User: Which surface of the UPF0145 protein FA014_13225 does this nanobody cover?

Target: MIVVTSNEIPGYRIQAVLGEVMGLTVRSTNIGANFTAGFRSIGGGEIPEYTKIMYESRHEVMRRMTEEAAQRGANAIVAMRFDTDSIGQFSEVCAYGTAVIAEPIPGGEPGATGQSAQIAAQQPGR

Starting nanobody: DVQLQESGGGLVQAGGSLRLSCAASGSVSSFNSMGWWRQAPGKEREFVARITRLGTTYLADSVKGRFTISIDSAENTLALQMNRLKPEDTAVYYCFAVRSLLYWGQGTQVTVSS

A model of the two together, with the target as the first chain:
């Protein structure tokens, strides 16, 4: 699954727009890491316990979003964004974007890249 | 790699029916979706119908109620049942399948005479 934050995929033509997709999770931030985070935030720098939780949450919402896109029949997601919020002792992490069917632009056509031209040349029936 | 082969096209009178089939070299269940596009002479390609691996179907407004898309897992084929055909349905019909890439068949001609 191609996932991009841009509205377009360089070297690809969007053939169909299948609508919005999202992955969302809510996790407690009220575990032992809250005490450690408070202590370290006074001194600055990275808080590895929160970094790990946020990293895992972002991977999980990406996985959920891409599975929804696949279930709609997409091969790509454009305009992907993360959104995060705090609700008391909970953190919400969301990934969302627009599921699409994209086709590589053949060599010699406007917008083709070297990579897209090679991929397009490998497809039968074109 | 993936190869798609359409069959079932031909000439039919308006109001008639045709059934298109698309054979895939790999399992039809491996695709995120499969479907049909069509192109009439001098016109842009037009979406006709799509089916996902969960069995959800999408049809263009112009064919809703007349066309039915299905997968036959036993035959490993995609089908398009076209009923109450109109002259404006005349086109080359292309099977497509979506996985990592978008794959196309060679196309089959459908001609609807008035």
């Amino acid at each position: 699954m191609i996932v991009v934050t841009s509205n377009e995929i360089p070297g690809y033509r969007i053939q169909a727009v299948l609508g919005e997709v999202m992955g969302l999770t809510v996790r407690s931030t009220n575990i032992g890491a809250n005490f450690t985070a408070g202590f370290r935030s006074i001194g600055g720098g990275e808080i590895p316990e929160y970094t790990k939780i946020m990293y895992e949450s972002r991977h999980e919402v990406m996985r959920r979003m891409t599975e929804e896109a696949a279930q709609r029949g997409a091969n790509a997601i454009v305009a992907m964004r993360f959104d995060t919020d705090s609700i008391g002792q909970f953190s919400e992490v969301c990934a969302y974007g627009t599921a699409v069917i994209a086709e590589p632009i053949p060599g010699g056509e406007p917008g083709a890249t070297g990579q897209s031209a090679q991929i397009a040349a490998q497809q039968p029936g074109r | 790699d993936v190869q798609l082969q359409e069959s079932g096209g031909g000439l039919v009178q308006a109001g008639g029916s045709l059934r298109l089939s698309c054979a895939a070299s790999g399992s039809v269940s491996s695709f995120n979706s499969m479907g049909w596009w069509r192109q009439a002479p001098g016109k842009e390609r037009e979406f006709v119908a799509r089916i996902t691996r969960l069995g959800t179907t999408y049809l263009a407004d112009s064919v809703k109620g007349r066309f039915t898309i299905s997968i036959d897992s036993a035959e490993n084929t995609l089908a398009l049942q076209m009923n109450r055909l109109k002259p404006e349905d005349t086109a080359v019909y292309y099977c497509f399948a979506v996985r990592s890439l978008l794959y196309w068949g060679q196309g089959t001609q459908v001609t609807v005479s008035s």

Expert: It covers a helix end and the adjoining loop, target A70 to A74, along with strand residues including Q15, L18, N75, I101 and E103, and reaches I119 and Q123. All structures and binding outcomes here are computed predictions, with nothing measured experimentally. Numbering is sequential along each chain, without an antibody scheme.

The binder's CDR1 and CDR2 loops meet the helix end, while CDR3 lies against the strands and target I119 and Q123. In the binder's framework, W37 touches target Q15 and W104 hydrogen bonds to target E103.

User: What happens if the binder swaps R to K at position 50 and Y to Q at position 103?

Expert: This design scores below the start. In CDR2, R50 rests against target L18 and hydrogen bonds to the backbone of target R72, while CDR3's Y103 only grazes target Q123. The shorter lysine may not reproduce that bond, but the variant has no reliable placement to confirm it.

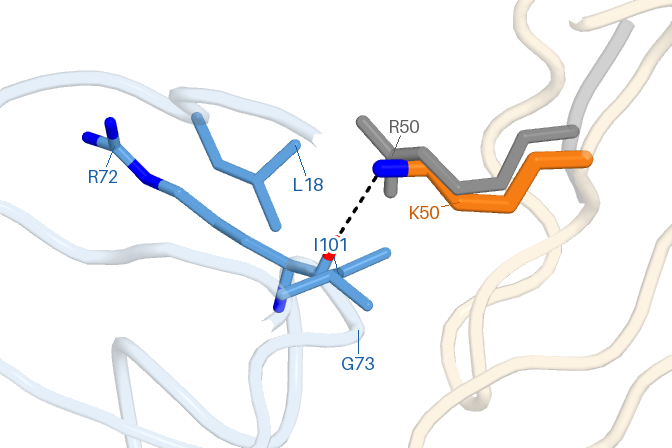
R to K at position 50 near target L18, R72 and I101, with the old side chain gray, the new one orange and target residues blue. Here and below, any dashes link polar atoms that lie close in one sampled model; only those that persist from model to model count as bonds in the text.

User: And N to Y at position 32 with L to I at position 101?

Expert: The predicted effect is negative. Binder N32 fits against target A70 and G73 and hydrogen bonds to the A74 backbone, and binder L101 meets target I119 and Q123. The new contacts are uncertain, though tyrosine may be too large for asparagine's niche.

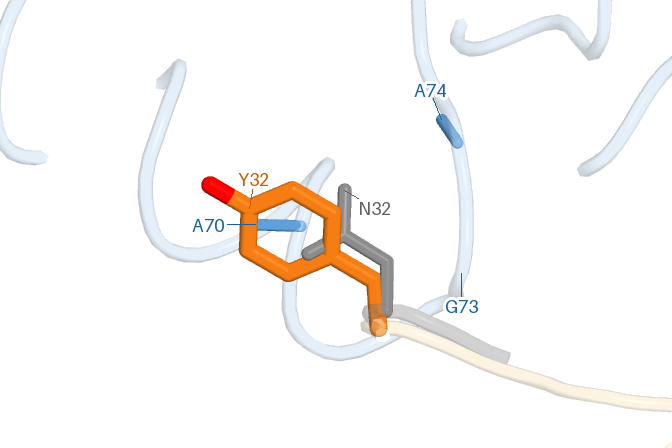
N to Y at position 32, overlaid on the earlier pose beside target A70, G73 and A74.

User: What about L to G at position 54, S to G at position 100 and L to Q at position 101?

Expert: It is expected to be a weaker binder than the start. Binder L54 touches target Q71, and binder S100 brushes target N75. No dependable pose emerges, but removing two hydrophobic leucines could cost packing, and the glycines could loosen the loops.

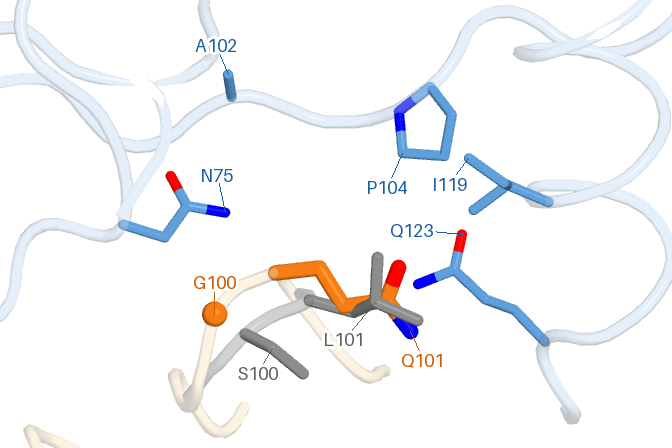
L to Q at position 101 and S to G at position 100, overlaid on the earlier pose near target N75, I119 and Q123.

User: How does V to F at position 98 with S to A at position 100 fare?

Expert: It scores below the start. In CDR3, V98 nestles against target N75 and I101. A phenyl ring might crowd that spot, although the variant's position is unresolved.

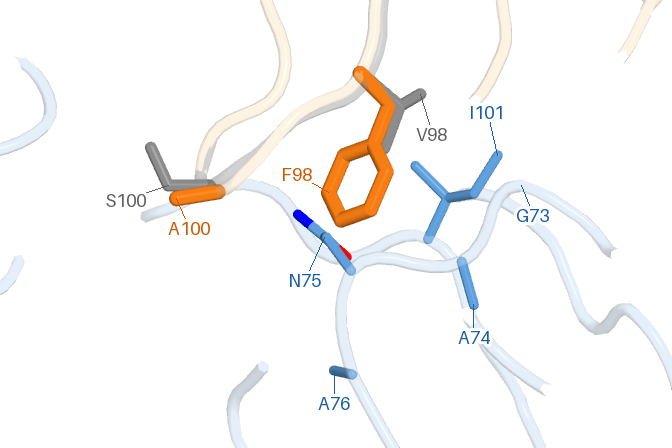
V to F at position 98 and S to A at position 100, overlaid on the earlier pose near target N75 and I101.

User: And R to D at position 50, T to D at position 52 and V to Y at position 98?

Expert: The predicted effect is negative. Binder T52 lies against target Q71 and R72. Aspartates might seem to suit that arginine, but binder R50 bonds to its backbone, and aspartate cannot replace a hydrogen bond donor. Without a trustworthy pose, the bulky tyrosine is equally suspect.

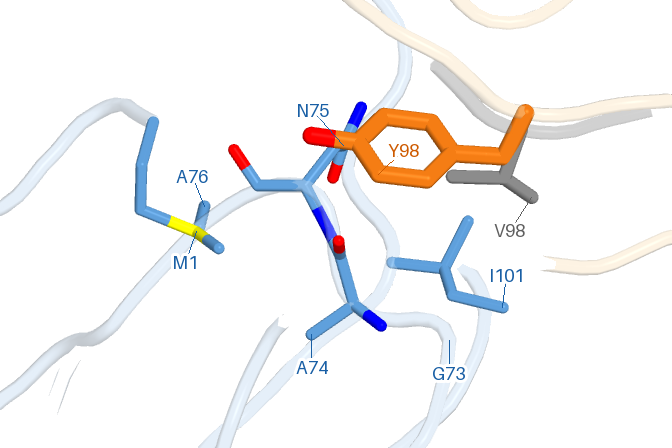
V to Y at position 98, overlaid on the earlier pose near target N75 and I101.

User: What of N to G at position 32, L to N at position 54 and S to T at position 100?

Expert: This scores below the start. Glycine has no side chain to fill binder N32's place against target A70 and G73. That may matter, but the new contacts cannot be assigned.

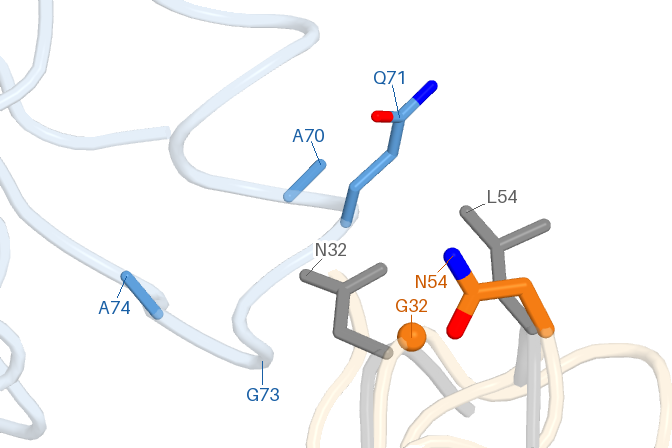
N to G at position 32 and L to N at position 54, near target A70, Q71, G73 and A74.

User: What does S to D at position 33 with S to N at position 100 do?

Expert: A weaker binder is expected. In CDR1, S33 touches target G73 and hydrogen bonds to its backbone. The variant's placement is unclear, but a negative charge could sit poorly near backbone carbonyl oxygens.

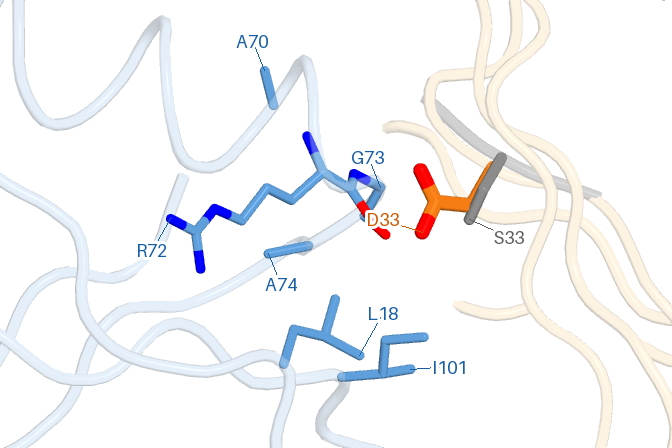
S to D at position 33, overlaid on the earlier pose near target R72, G73 and A74.

User: And R to L at position 50, T to Y at position 52 and L to S at position 102?

Expert: The design scores below the start. Binder L102 contacts target Q15, I101 and E103, and its backbone bonds to target Q123. Serine would offer less packing surface, but with two CDR2 swaps and no settled pose, the cause stays open.

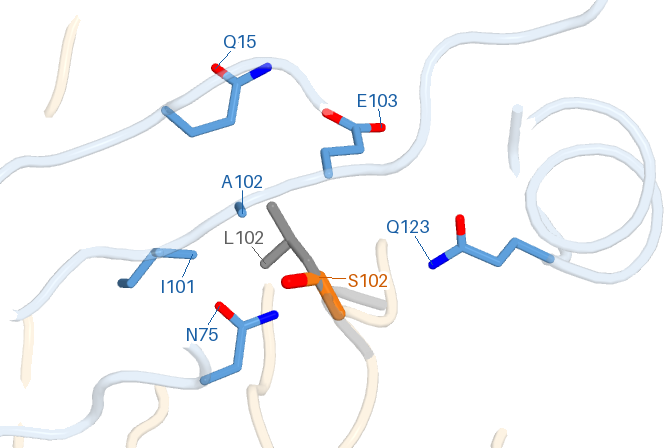
L to S at position 102, overlaid on the earlier pose near target Q15, I101, E103 and Q123.

User: How about R to K at position 53, V to F at position 98 and R to M at position 99?

Expert: The predicted effect is negative. Binder R53 has no consistent contact and binder R99 only skims target N75. Suspicion therefore falls on replacing the well-packed valine with a ring, though no reliable structure supports this.

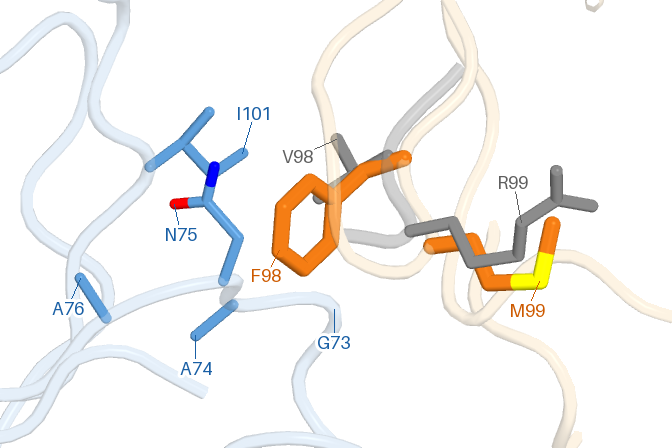
V to F at position 98 and R to M at position 99, overlaid on the earlier pose near target N75 and I101.

User: And S to D at position 33, L to Q at position 54 and L to T at position 102?

Expert: It is expected to be a weaker binder than the start. Its contacts are undetermined, but it would put a charge beside target G73 and polar groups where leucines meet target Q71 and I101. Any of these could contribute.

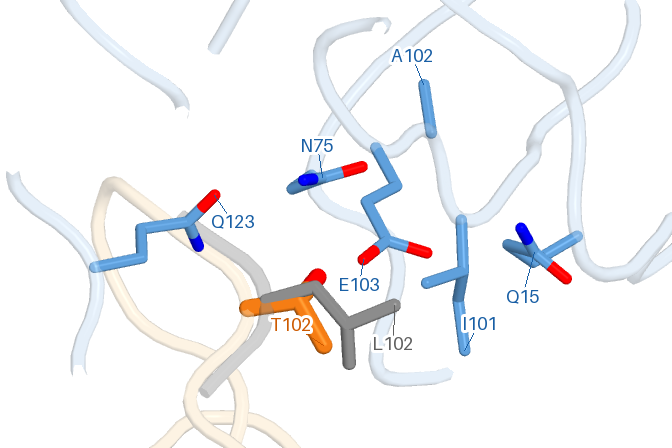
L to T at position 102, overlaid on the earlier pose near target Q15, I101 and E103.

User: What comes of N to D at position 32 with R to K at position 50?

Expert: It scores below the start. Both original residues bond to the target's backbone, at A74 and R72. Aspartate lacks asparagine's donor group and lysine lacks arginine's geometry, so even conservative swaps may disturb these bonds. The pose is too uncertain to tell.

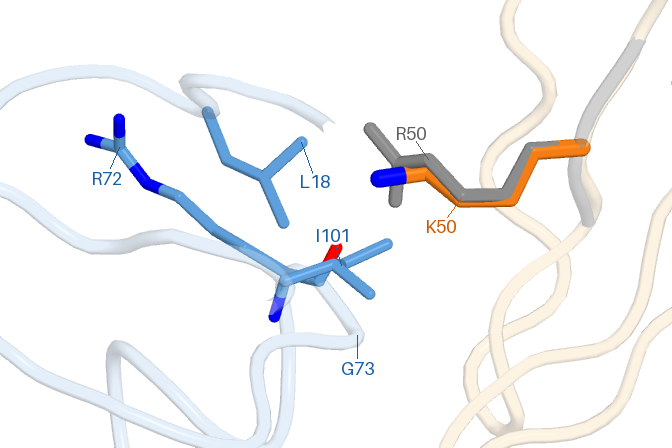
R to K at position 50, overlaid on the earlier pose near target L18 and R72.

User: And R to D at position 50 with Y to G at position 103?

Expert: The predicted effect is negative, so the start remains the best design so far. Aspartate probably cannot reach target L18 and R72 as arginine does, and glycine may slacken CDR3. No credible pose distinguishes these explanations.

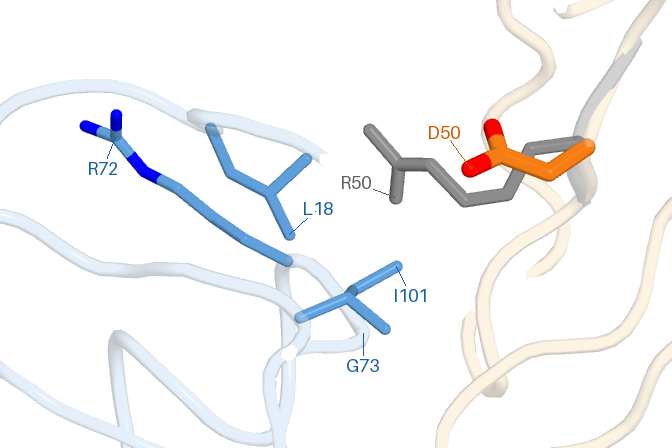
R to D at position 50, overlaid on the earlier pose near target L18 and R72.

User: What about T to A at position 52, L to A at position 54 and S to R at position 100?

Expert: This is expected to be a stronger binder, and all three swaps carry forward. Binder A52 keeps threonine's contact with target R72 but gives up Q71. Binder A54 still touches target Q71 and adds a backbone-to-backbone hydrogen bond with it, and binder R53 now leans on that glutamine too. The backbone of binder R100 bonds to target N75, which serine only brushed.

Smaller side chains may let CDR2 settle closer to the helix end, but no single swap can be credited.

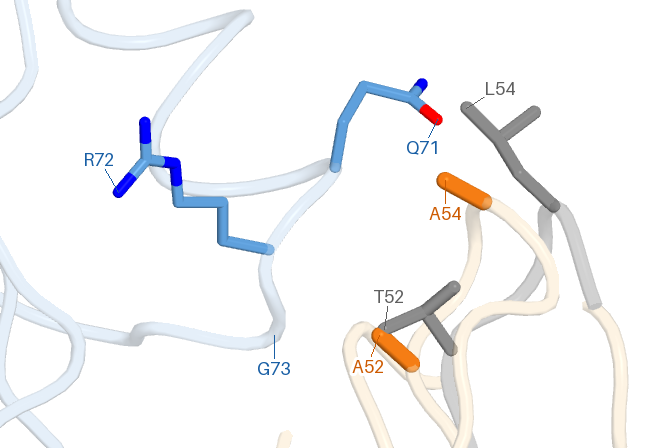
T to A at position 52 and L to A at position 54, near target Q71, R72 and G73.

User: How does V to N at position 98 with L to R at position 102 fare?

Expert: It scores far below the best design so far. Both original side chains give target I101 hydrophobic contact. An amide and a charged group plausibly suit that isoleucine poorly, though the variant cannot be placed reliably.

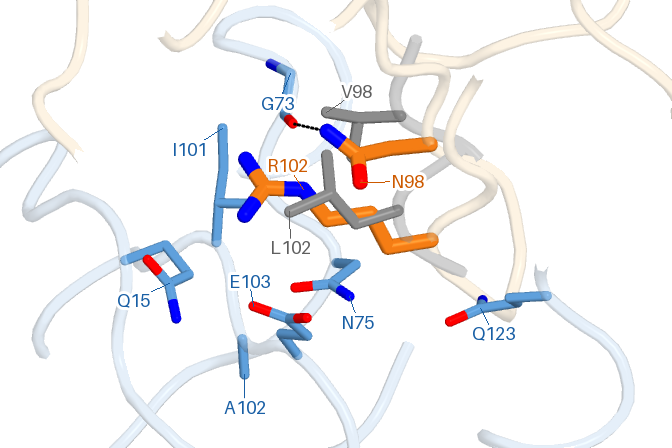
L to R at position 102 and V to N at position 98, near target Q15, N75, I101 and E103.

User: And N to F at position 32 with R to T at position 50?

Expert: A much weaker binder is expected. The swaps remove the side chains that bond to the target's backbone at A74 and R72. The new arrangement is unknown, but phenylalanine has no donor group and threonine is probably too short.

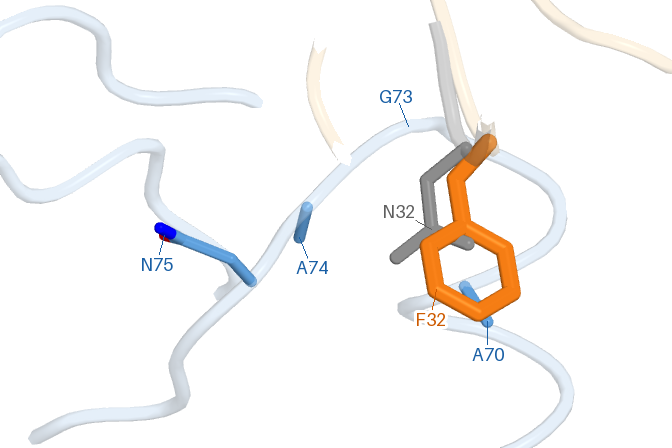
N to F at position 32, overlaid on the earlier pose near target A70, G73 and A74.

User: What of R to K at position 53 with V to T at position 98?

Expert: The predicted effect is negative. In the best design so far, binder R53 touches target Q71 and binder V98 meets target N75 and I101. Threonine nearly matches valine's shape, so its polarity could be the problem, although there is no firm pose to check.

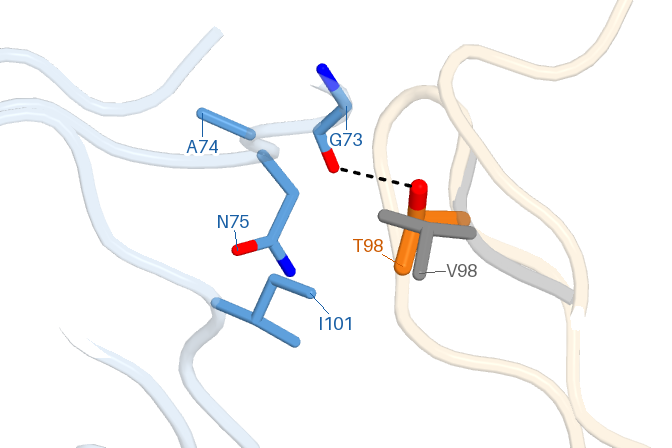
V to T at position 98, near target N75 and I101.

User: And A to S at position 54 with L to V at position 102?

Expert: It scores above the best design so far, and both swaps are kept. Binder S54 retains the backbone-to-backbone bond with target Q71, and its hydroxyl adds a bond to that residue's backbone. Binder V102 keeps target E103 and the bond to Q123 but loses leucine's contacts with Q15 and I101. In the framework, W37 regains the contact with target Q15 seen at the start, and W104 now presses against target E103. Either the added bond or the rearranged packing could explain the gain.

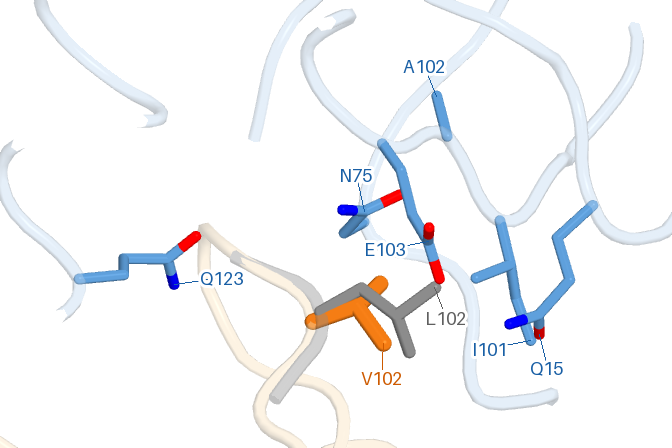
L to V at position 102, near target Q15, I101, E103 and Q123.

User: What does S to A at position 33 with R to K at position 53 do?

Expert: The predicted effect is positive, making this the best design so far. Binder A33 stays against target G73 without serine's hydrogen bond, and binder K53 touches target Q71 as arginine does. Binder R50 also loses its contact with target L18 and its bond to the R72 backbone. These contacts do not explain the improvement.

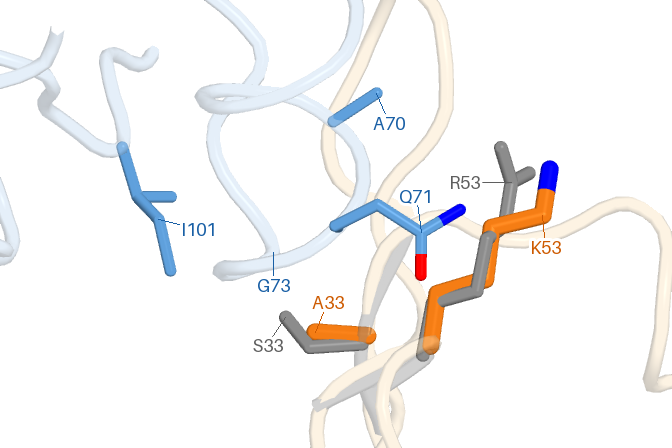
S to A at position 33 and R to K at position 53, near target A70, Q71 and G73.

User: And F to T at position 96, V to F at position 98 and L to S at position 101?

Expert: It scores far below the best design so far. Binder F96 hardly reaches target Q15, whereas binder V98 sits against target N75 and I101, and binder L101 against target I119 and Q123. Crowding at position 98 and lost packing at 101 are plausible causes, but the variant has no dependable pose.

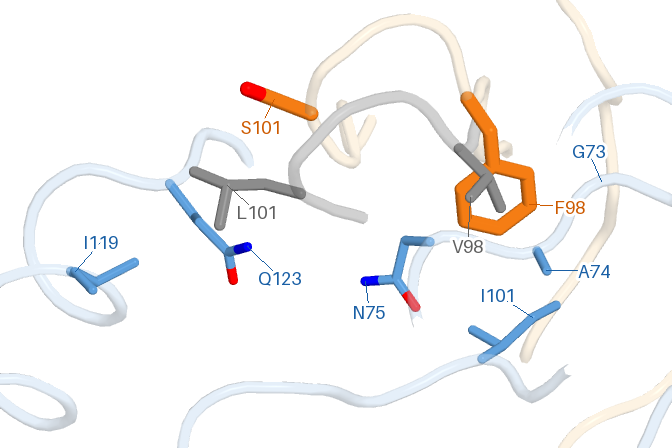
V to F at position 98 and L to S at position 101, overlaid on the earlier pose near target N75, I101, I119 and Q123.

User: Which design is best overall?

Expert: The one carrying A33, A52, K53, S54, R100 and V102. It scores far above the start, and its interface is predicted with moderate confidence.

Its sequence: DVQLQESGGGLVQAGGSLRLSCAASGSVSSFNAMGWWRQAPGKEREFVARIAKSGTTYLADSVKGRFTISIDSAENTLALQMNRLKPEDTAVYYCFAVRRLVYWGQGTQVTVSS

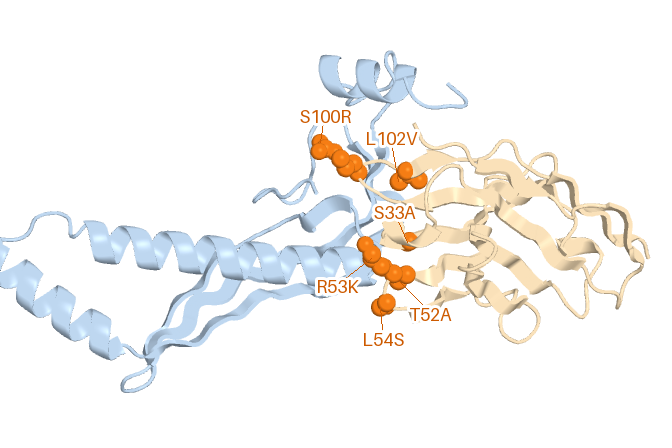
The final complex, with the target pale blue, the binder pale orange and side chains that differ from the start as orange spheres.

User: What does this target want from a binder?

Expert: Around target A70 to A74, the predictions favor compact side chains and hydrogen bonds to the target's backbone. Binder N32 and S54 supply the bonds, A33 and A52 fit alongside, and the longer K53 rests on target Q71.

In CDR3, they favor aliphatic residues: V98 against target N75 and I101, L101 against target I119 and Q123, and V102 against target E103. The binder's backbone at positions 100 and 102 bonds to target N75 and Q123. Binder R50, W37 and W104 meet target I101, Q15 and E103 respectively.

The predictions disfavor designs with aromatic or polar residues at binder position 98, polar or charged ones at 102, aspartate at 33, or replacements for N32, R50 or L101. Every swap comes in combination with others, so these preferences remain inferences.